Q: What is the target, and what does the starting design look like?

A: The target is the CRISPR-associated protein Cse2 from Rhodobacterales, and the design is an 86-residue minibinder. All structures and binding effects here are computed estimates that experiments would have to confirm.

Target: MTKDQETKRPGQIILAWWAHELGERTTGSQKALSAQLRRADDVSVLCHKPVHELAHALNIRDGAKIARLARVLAHVRSNTGANLPRKLGAGDPPVLSALRFERLIHSEGADLETAIRRALPMVGYAANVAHLGEALLFWTDKTRTKWCFDYYGTDAPEDSTAEDVSA

Starting binder: SSELLAQIASARREIRRAIARIAALYQEYLRALAESESGSEEEEIDLEEMEDDLAEELDNLADDLRFYRELKREYRRARASSGSSQ

Co-folded model of the target and the binder:
Amino acid sequence: MTKDQETKRPGQIILAWWAHELGERTTGSQKALSAQLRRADDVSVLCHKPVHELAHALNIRDGAKIARLARVLAHVRSNTGANLPRKLGAGDPPVLSALRFERLIHSEGADLETAIRRALPMVGYAANVAHLGEALLFWTDKTRTKWCFDYYGTDAPEDSTAEDVSA
Amino acid sequence: SSELLAQIASARREIRRAIARIAALYQEYLRALAESESGSEEEEIDLEEMEDDLAEELDNLADDLRFYRELKREYRRARASSGSSQ
Repeated sequence: MTKDQETKRPGQIILAWWAHELGERTTGSQKALSAQLRRADDVSVLCHKPVHELAHALNIRDGAKIARLARVLAHVRSNTGANLPRKLGAGDPPVLSALRFERLIHSEGADLETAIRRALPMVGYAANVAHLGEALLFWTDKTRTKWCFDYYGTDAPEDSTAEDVSA
Repeated sequence: SSELLAQIASARREIRRAIARIAALYQEYLRALAESESGSEEEEIDLEEMEDDLAEELDNLADDLRFYRELKREYRRARASSGSSQ
């Protein structure tokens, strides 16, 4: 028995696929696929064999879901340890305003894809690929909650002295 | 209200940051375009990716401006309705 049979988390599968097919766009094949996926409609995205290989590896049969995942991954140029919500909340003021982040958190499907694609330039097209990929697959209230903790937990003055005293 | 004024200031900062990113990307694009003499397939793909990035950043800026204008409109409405009725 091998460790490959126990489970690869979906994020690890997504990261491996991204690194091979897109990565930092160092090969002609990676550059071509990136350009073909970035603004393609769902049907055009699904015309690429690597996209079907990803769908198979993730056991996904929802064409719209895999197409949105592939398009977002094509907008990530480098993989980082820090995840996207933590990067968006960094700084004072944060990279993405709290009001804009709230709109992102309450979005779904195509609107979520659009919000993330708009956020990626603000962090230099660099994100944690595994984390982002899993979030897109499992955009539940639990995931939204984790994103909120990451966004507010790094640089927010969340424990203001005034609030602690008045408790 | 002071919360709306803070949100308006934040939206202005986001617009400035977006404009700065667009300006930097545009200058990078112009350098790549000027250095592209052969029109090789890889150079053309790189240029197309920069063109797509510019288009996306311009769409984002348009949305940032719409959001900013919504905040200003909300502020004017709050002021007109005597949001200071105390």

Q: How does it sit?

A: Two helices face an arginine-rich surface. The binder's first helix follows the target's loop from Pro93 to Ser97 and reaches Met122. Its second sets acidic side chains against the target's Lys31, Arg38, Arg39, Arg77, Arg100, Arg103, Arg117 and Arg118. Each step is compared with the template, meaning the best design so far.

Q: The binder's Arg17 hydrogen-bonds to the backbone of the target's Pro94. If we make R17Q, do we lose affinity?

A: No, predicted affinity is kept, and the template stays. Gln17 has no lasting hold on the target, so that hydrogen bond seems dispensable here.

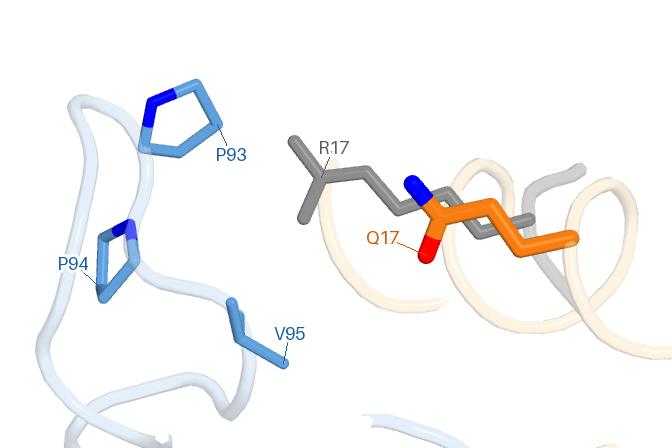
R17Q near the target's Pro93, Pro94 and Val95, with the old side chain gray, the new one orange and target residues blue. Throughout, dashed lines are the polar contacts of just the one model drawn; the description keeps to bonds found in a majority of the models.

Q: The binder's Arg13 rests against the target's Pro93. Does R13F strengthen or weaken the complex?

A: It is predicted to strengthen it, and joins the template. Phe13 meets the same proline. Aromatic rings stack well on proline, and shedding a positive charge may also help near so basic a target.

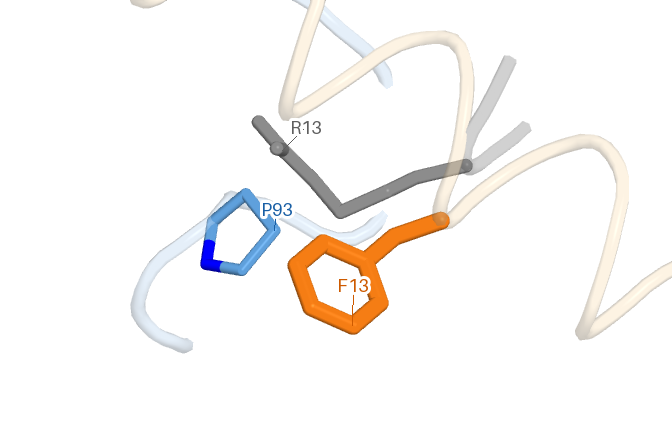
R13F beside the target's Pro93.

Q: The binder's Ile45 lies against the target's Lys31 and Ala32. Does I45L confer improved recognition?

A: Yes, predicted recognition improves, and the change is carried forward. Leu45 has the same partners, so the contacts alone don't explain it. Leucine may fit more closely, and it generally suits a helix better than isoleucine.

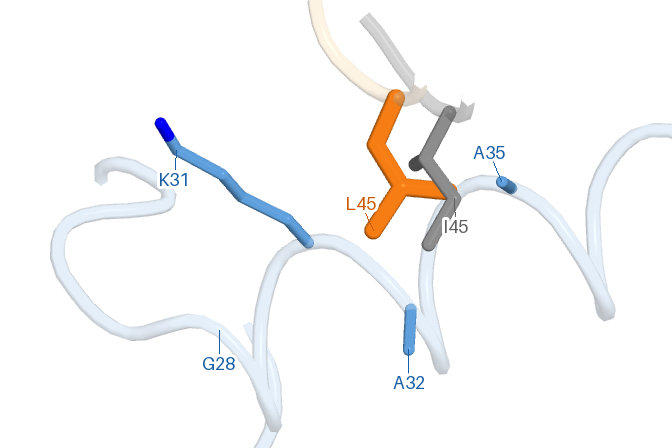
I45L with the target's Gly28, Lys31, Ala32 and Ala35.

Q: Back at the binder's Phe13, on the target's Pro93: with F13W, is binding tightened or loosened?

A: Seemingly neither, in the model, so Phe13 stays. Trp13 covers the same proline and finds no further partner, suggesting that the smaller ring is enough.

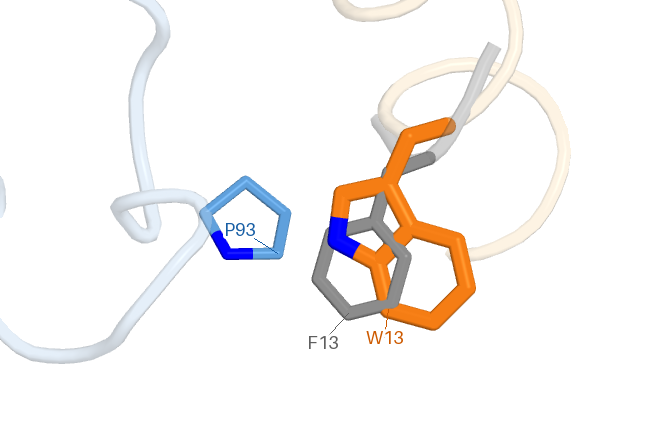
F13W beside the target's Pro93.

Q: The binder's Arg21 leans on the target's Pro121 and Met122. What is the verdict on R21S: tighter, looser or the same?

A: Much looser, by prediction. Ser21 falls short of the target. The binder's Asp53 also loses its hydrogen bond to the target's Tyr125, which Glu57 picks up, and the binder's Glu56 loses its salt bridge to Arg38. Arginine's long stem probably provides packing that steadies this region.

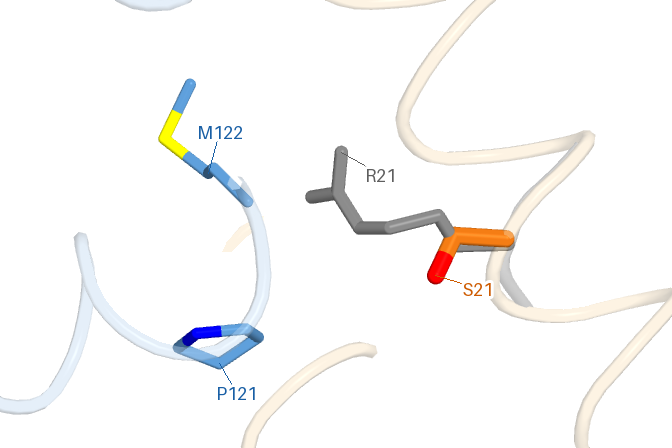
R21S with the target's Pro121 and Met122.

Q: In this template, the binder's Arg17 only grazes the target's Val95. If we make R17L, do we lose affinity?

A: Yes, predicted affinity falls. Leu17 makes no persistent contact. Since glutamine was tolerated earlier, a polar side chain may suit this spot beside the loop's backbone better than a greasy one.

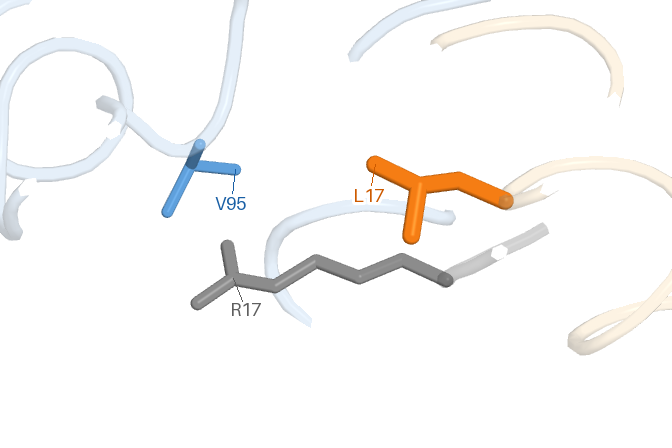
R17L near the target's Val95.

Q: The binder's Phe67 nestles against the target's Leu99 and Arg100. Does F67Y strengthen or weaken the complex?

A: It weakens it greatly in the prediction. Tyr67 lies against the target's Arg100 and Arg103 but leaves Leu99. The added hydroxyl probably pushes the ring off its hydrophobic seat.

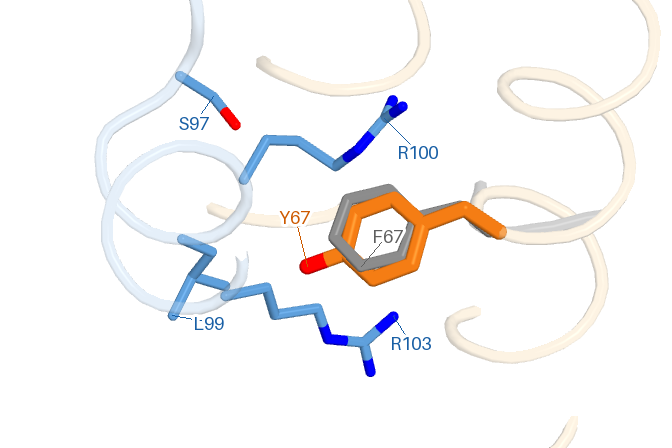
F67Y with the target's Ser97, Leu99, Arg100 and Arg103.

Q: The binder's Glu49 forms salt bridges with the target's Arg38 and Arg77, and also lies along Arg77. Does E49D improve recognition?

A: No, modelled recognition worsens. Asp49 keeps the salt bridges but loses the packing, and farther off the binder's Gln7 leaves the target's Leu99. Length appears to matter here as well as charge.

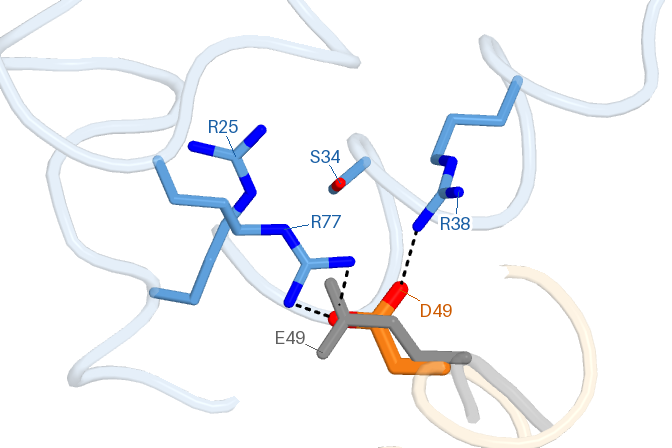
E49D with the target's Arg25, Ser34, Arg38 and Arg77.

Q: The binder's Ser10 skims the target's Pro93 and Ser97, Arg17 skims Val95, and Asp46 sits against Lys31 in a salt bridge. With S10V/R17I/D46W, is binding tightened or loosened?

A: Greatly loosened, by the look of the prediction, which gives no reliable placement for the binder. Losing the salt bridge or putting beta-branched residues into a helix could each hurt, but their effects can't be separated.

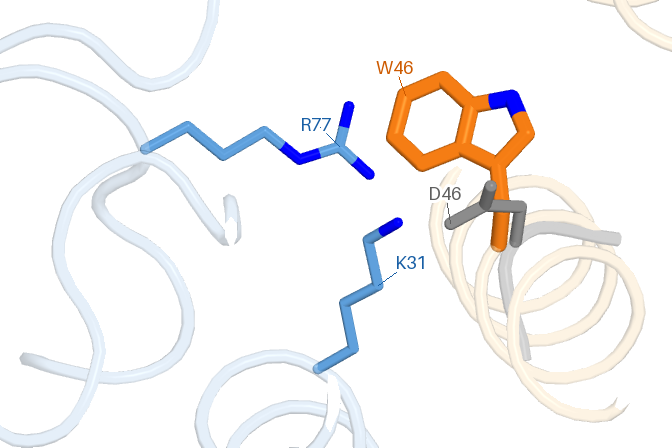
D46W with the target's Lys31 and Arg77.

Q: The binder's Glu14 hydrogen-bonds to the side chain and backbone of the target's Ser97, and Arg17 brushes Val95. The binder's Glu56 pairs with Arg38 and hydrogen-bonds to His75. Is E14N/R17S/E56A tighter, looser or the same?

A: Looser, as computed. Asn14 bonds to the backbone of the target's Val95 and Ser97, Ser17 has no regular partner, and Ala56 merely grazes Pro121. Removing acids from this basic interface is a plausible cost, though no single change can be blamed.

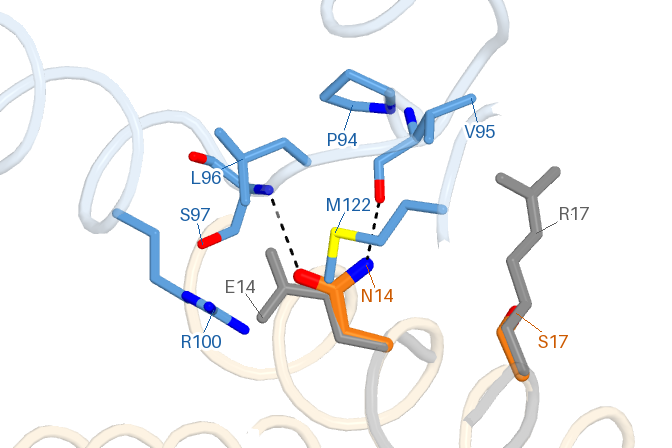
E14N and R17S with the target's Pro94 to Ser97, Arg100 and Met122.

Q: The binder's Ala6 is clear of the target, and Ser10 just reaches Pro93 and Ser97. Its Asp63 has a salt bridge to the target's Arg118 and a backbone hydrogen bond to Arg100. If we make A6R/S10E/D63Y, do we lose affinity?

A: No, we gain a great deal of predicted affinity, and all three changes enter the template. Arg6 stays clear, Glu10 lightly brushes the target's loop, and Tyr63 lies against Arg100 and Arg118. An aromatic ring among arginines is an attractive explanation, but Arg6 and Glu10 could also stabilize their helix by pairing, and the credit belongs to the set.

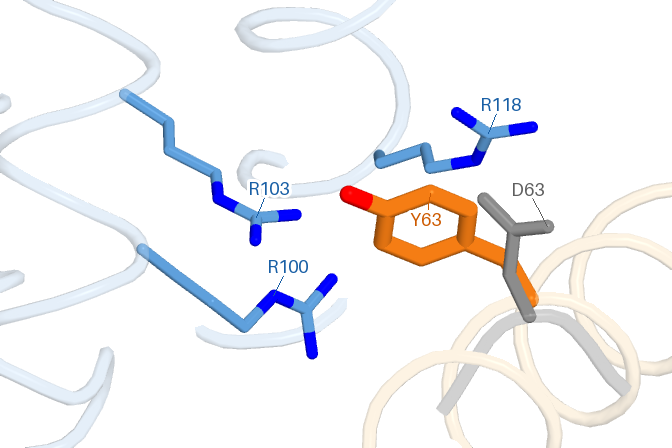
D63Y with the target's Arg100, Arg103 and Arg118.

Q: The binder's Glu14 now has a salt bridge to the target's Arg100 along with its hydrogen bonds to Ser97. Does E14Q strengthen or weaken the complex?

A: The model says it weakens it. Gln14 keeps the hydrogen bonds and touches the target's Leu96, but the salt bridge is gone. With shape nearly unchanged, the lost charge is the likely cause.

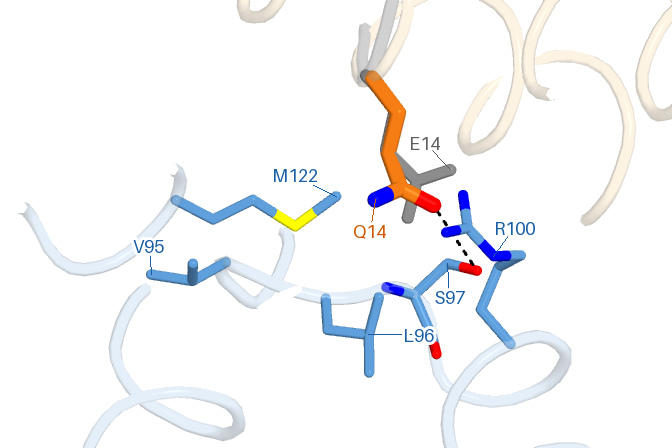
E14Q with the target's Val95, Leu96, Ser97, Arg100 and Met122.

Q: Take E14Q/D53S/N60V. Besides Glu14's bonds to Ser97 and Arg100, the binder's Asp53 pairs with the target's Arg38 and Arg77 and hydrogen-bonds to Tyr125, while Asn60 lies against Arg118 and hydrogen-bonds to it. Does recognition improve?

A: No, it is predicted to worsen. Gln14 holds Ser97, Ser53 retains only a hydrogen bond to Arg77, and Val60 touches Arg118 without bonding. The binder's Asp59 gains a salt bridge to Arg118, perhaps compensating in part. E14Q was already unfavorable alone, so the other changes are hard to judge.

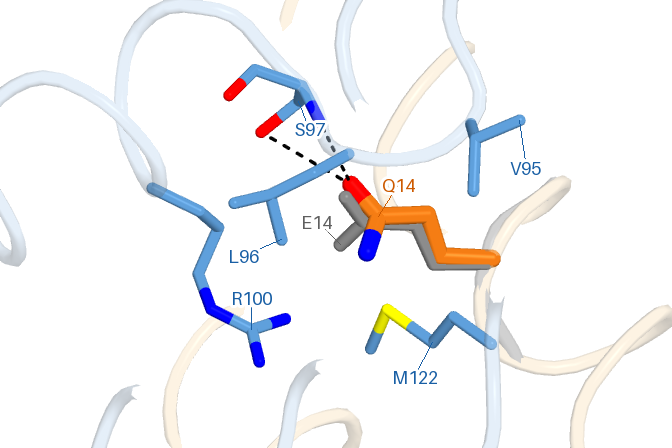
E14Q, as part of the combined step, with the target's Val95, Leu96, Ser97, Arg100 and Met122.

Q: With N60V alone, replacing the binder's asparagine that bonds to the target's Arg118, is binding tightened or loosened?

A: Sharply loosened, it appears, and the prediction settles on no trustworthy arrangement. Valine cannot supply that hydrogen bond and is less suited to a polar setting. Why the same change was less damaging in combination remains unclear.

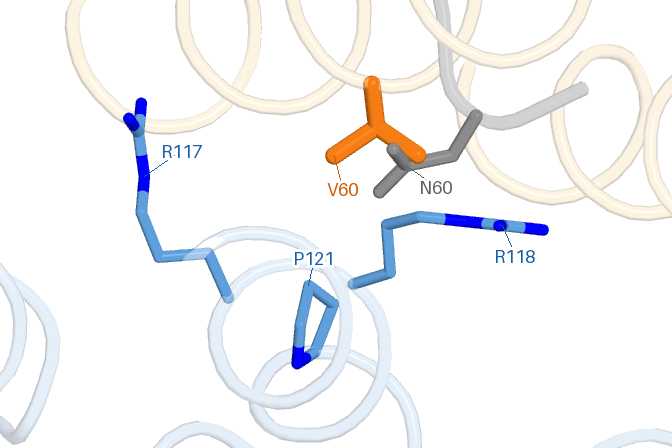
N60V with the target's Arg117, Arg118 and Pro121.

Q: The binder's Ser84, near its C-terminus, has no regular contact with the target. What is the verdict on S84D?

A: The same predicted binding, so Ser84 stays. Asp84 is also out of reach, and extra negative charge this far away seems to offer nothing.

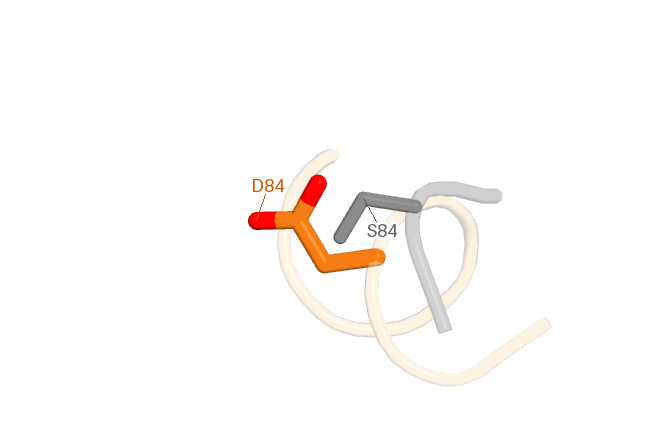
S84D, with no target residue close enough to be drawn.

Q: The binder's Leu45 rests on the target's Lys31 and Ala32, Glu57 on Pro121, and Leu71 faintly on Leu99. If we make L45Q/E57T/L71V, do we lose affinity?

A: Yes, computed affinity falls steeply. Gln45 keeps only Lys31, Thr57 loses Pro121, and Val71 still grazes Leu99. The binder's Arg21 also leaves Met122, and Glu56 loses its salt bridge to Arg117. Thinner packing across several sites may be responsible.

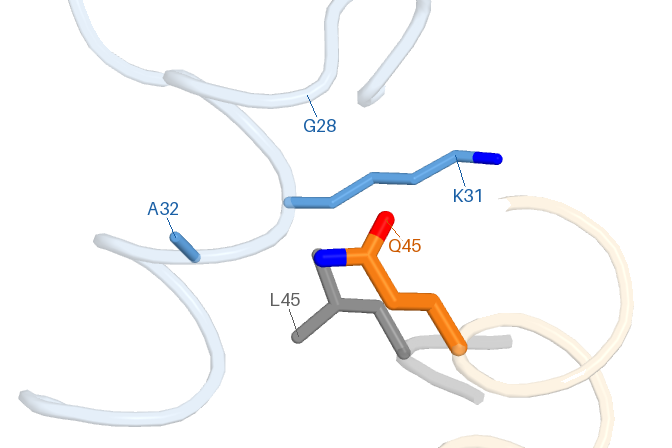
L45Q with the target's Gly28, Lys31 and Ala32.

Q: The binder's Glu14 holds the target's Ser97 and Arg100, Glu57 touches Pro121, and Tyr63 lies against Arg100 and Arg118. Does E14K/E57D/Y63M strengthen or weaken the complex?

A: It weakens the modelled complex severely, and the binder docks differently. Lys14 now meets the target's Gln36, Asp57 pairs with Arg39, and Met63 touches Arg77. A lysine facing Arg100 would be repelled in the old arrangement, although the other changes may contribute.

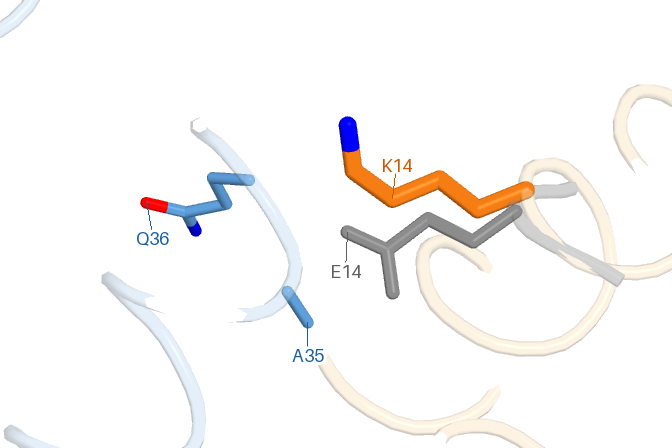
E14K with the target's Ala35 and Gln36, the old binder laid onto the new pose.

Q: The binder's Gln7 makes glancing contact with the target's Leu99. Does Q7D improve recognition?

A: No, predicted recognition is far worse. Asp7 sits against Leu99, a poor neighbor for a charge. The binder's Phe13 leaves Pro93, Glu14 loses its hydrogen bonds to Ser97, and Arg21 comes near the like-charged Arg118, suggesting that the first helix shifts.

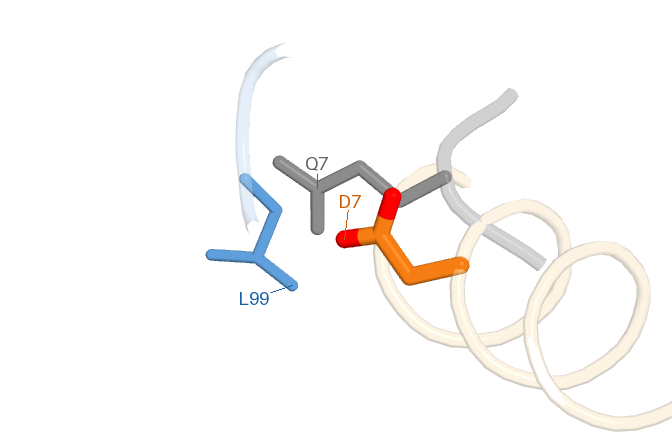
Q7D beside the target's Leu99.

Q: Which design comes out best?

A: The template carrying A6R/S10E/R13F/I45L/D63Y. It is predicted to bind far better than the start, with a confidently modelled interface.

Final binder: SSELLRQIAEARFEIRRAIARIAALYQEYLRALAESESGSEEEELDLEEMEDDLAEELDNLAYDLRFYRELKREYRRARASSGSSQ

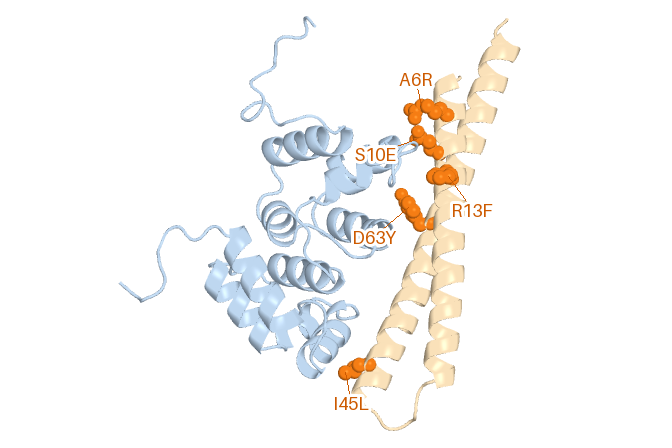
The final complex, with the target pale blue, the binder pale orange and side chains that differ from the start as orange spheres.

Q: What does this target want from a binder?

A: The predictions favor well-placed acids interspersed with close packing. On the binder's first helix, they favor an aromatic ring at 13 for the target's Pro93, glutamate at 14 for Ser97 and Arg100, and a long side chain such as Arg21 over Met122.

On the second, they favor Leu45 against the target's Lys31 and Ala32, the reach of Glu49 toward Arg77, Asn60 bonding to Arg118, and Phe67 on Leu99. The binder's Tyr63 lies against Arg100 and Arg118, though its benefit was seen only with Arg6 and Glu10. Its Asp46, Asp52, Asp53, Glu56, Asp64 and Glu70 supply further salt bridges, none tested singly.

The predictions disfavor aspartate at binder positions 7 and 49, neutralizing Glu14, leucine at 17, serine at 21, valine at 60 and a hydroxyl on the ring at 67. Even on this basic surface, negative charge seems to help only where it reaches a suitable partner.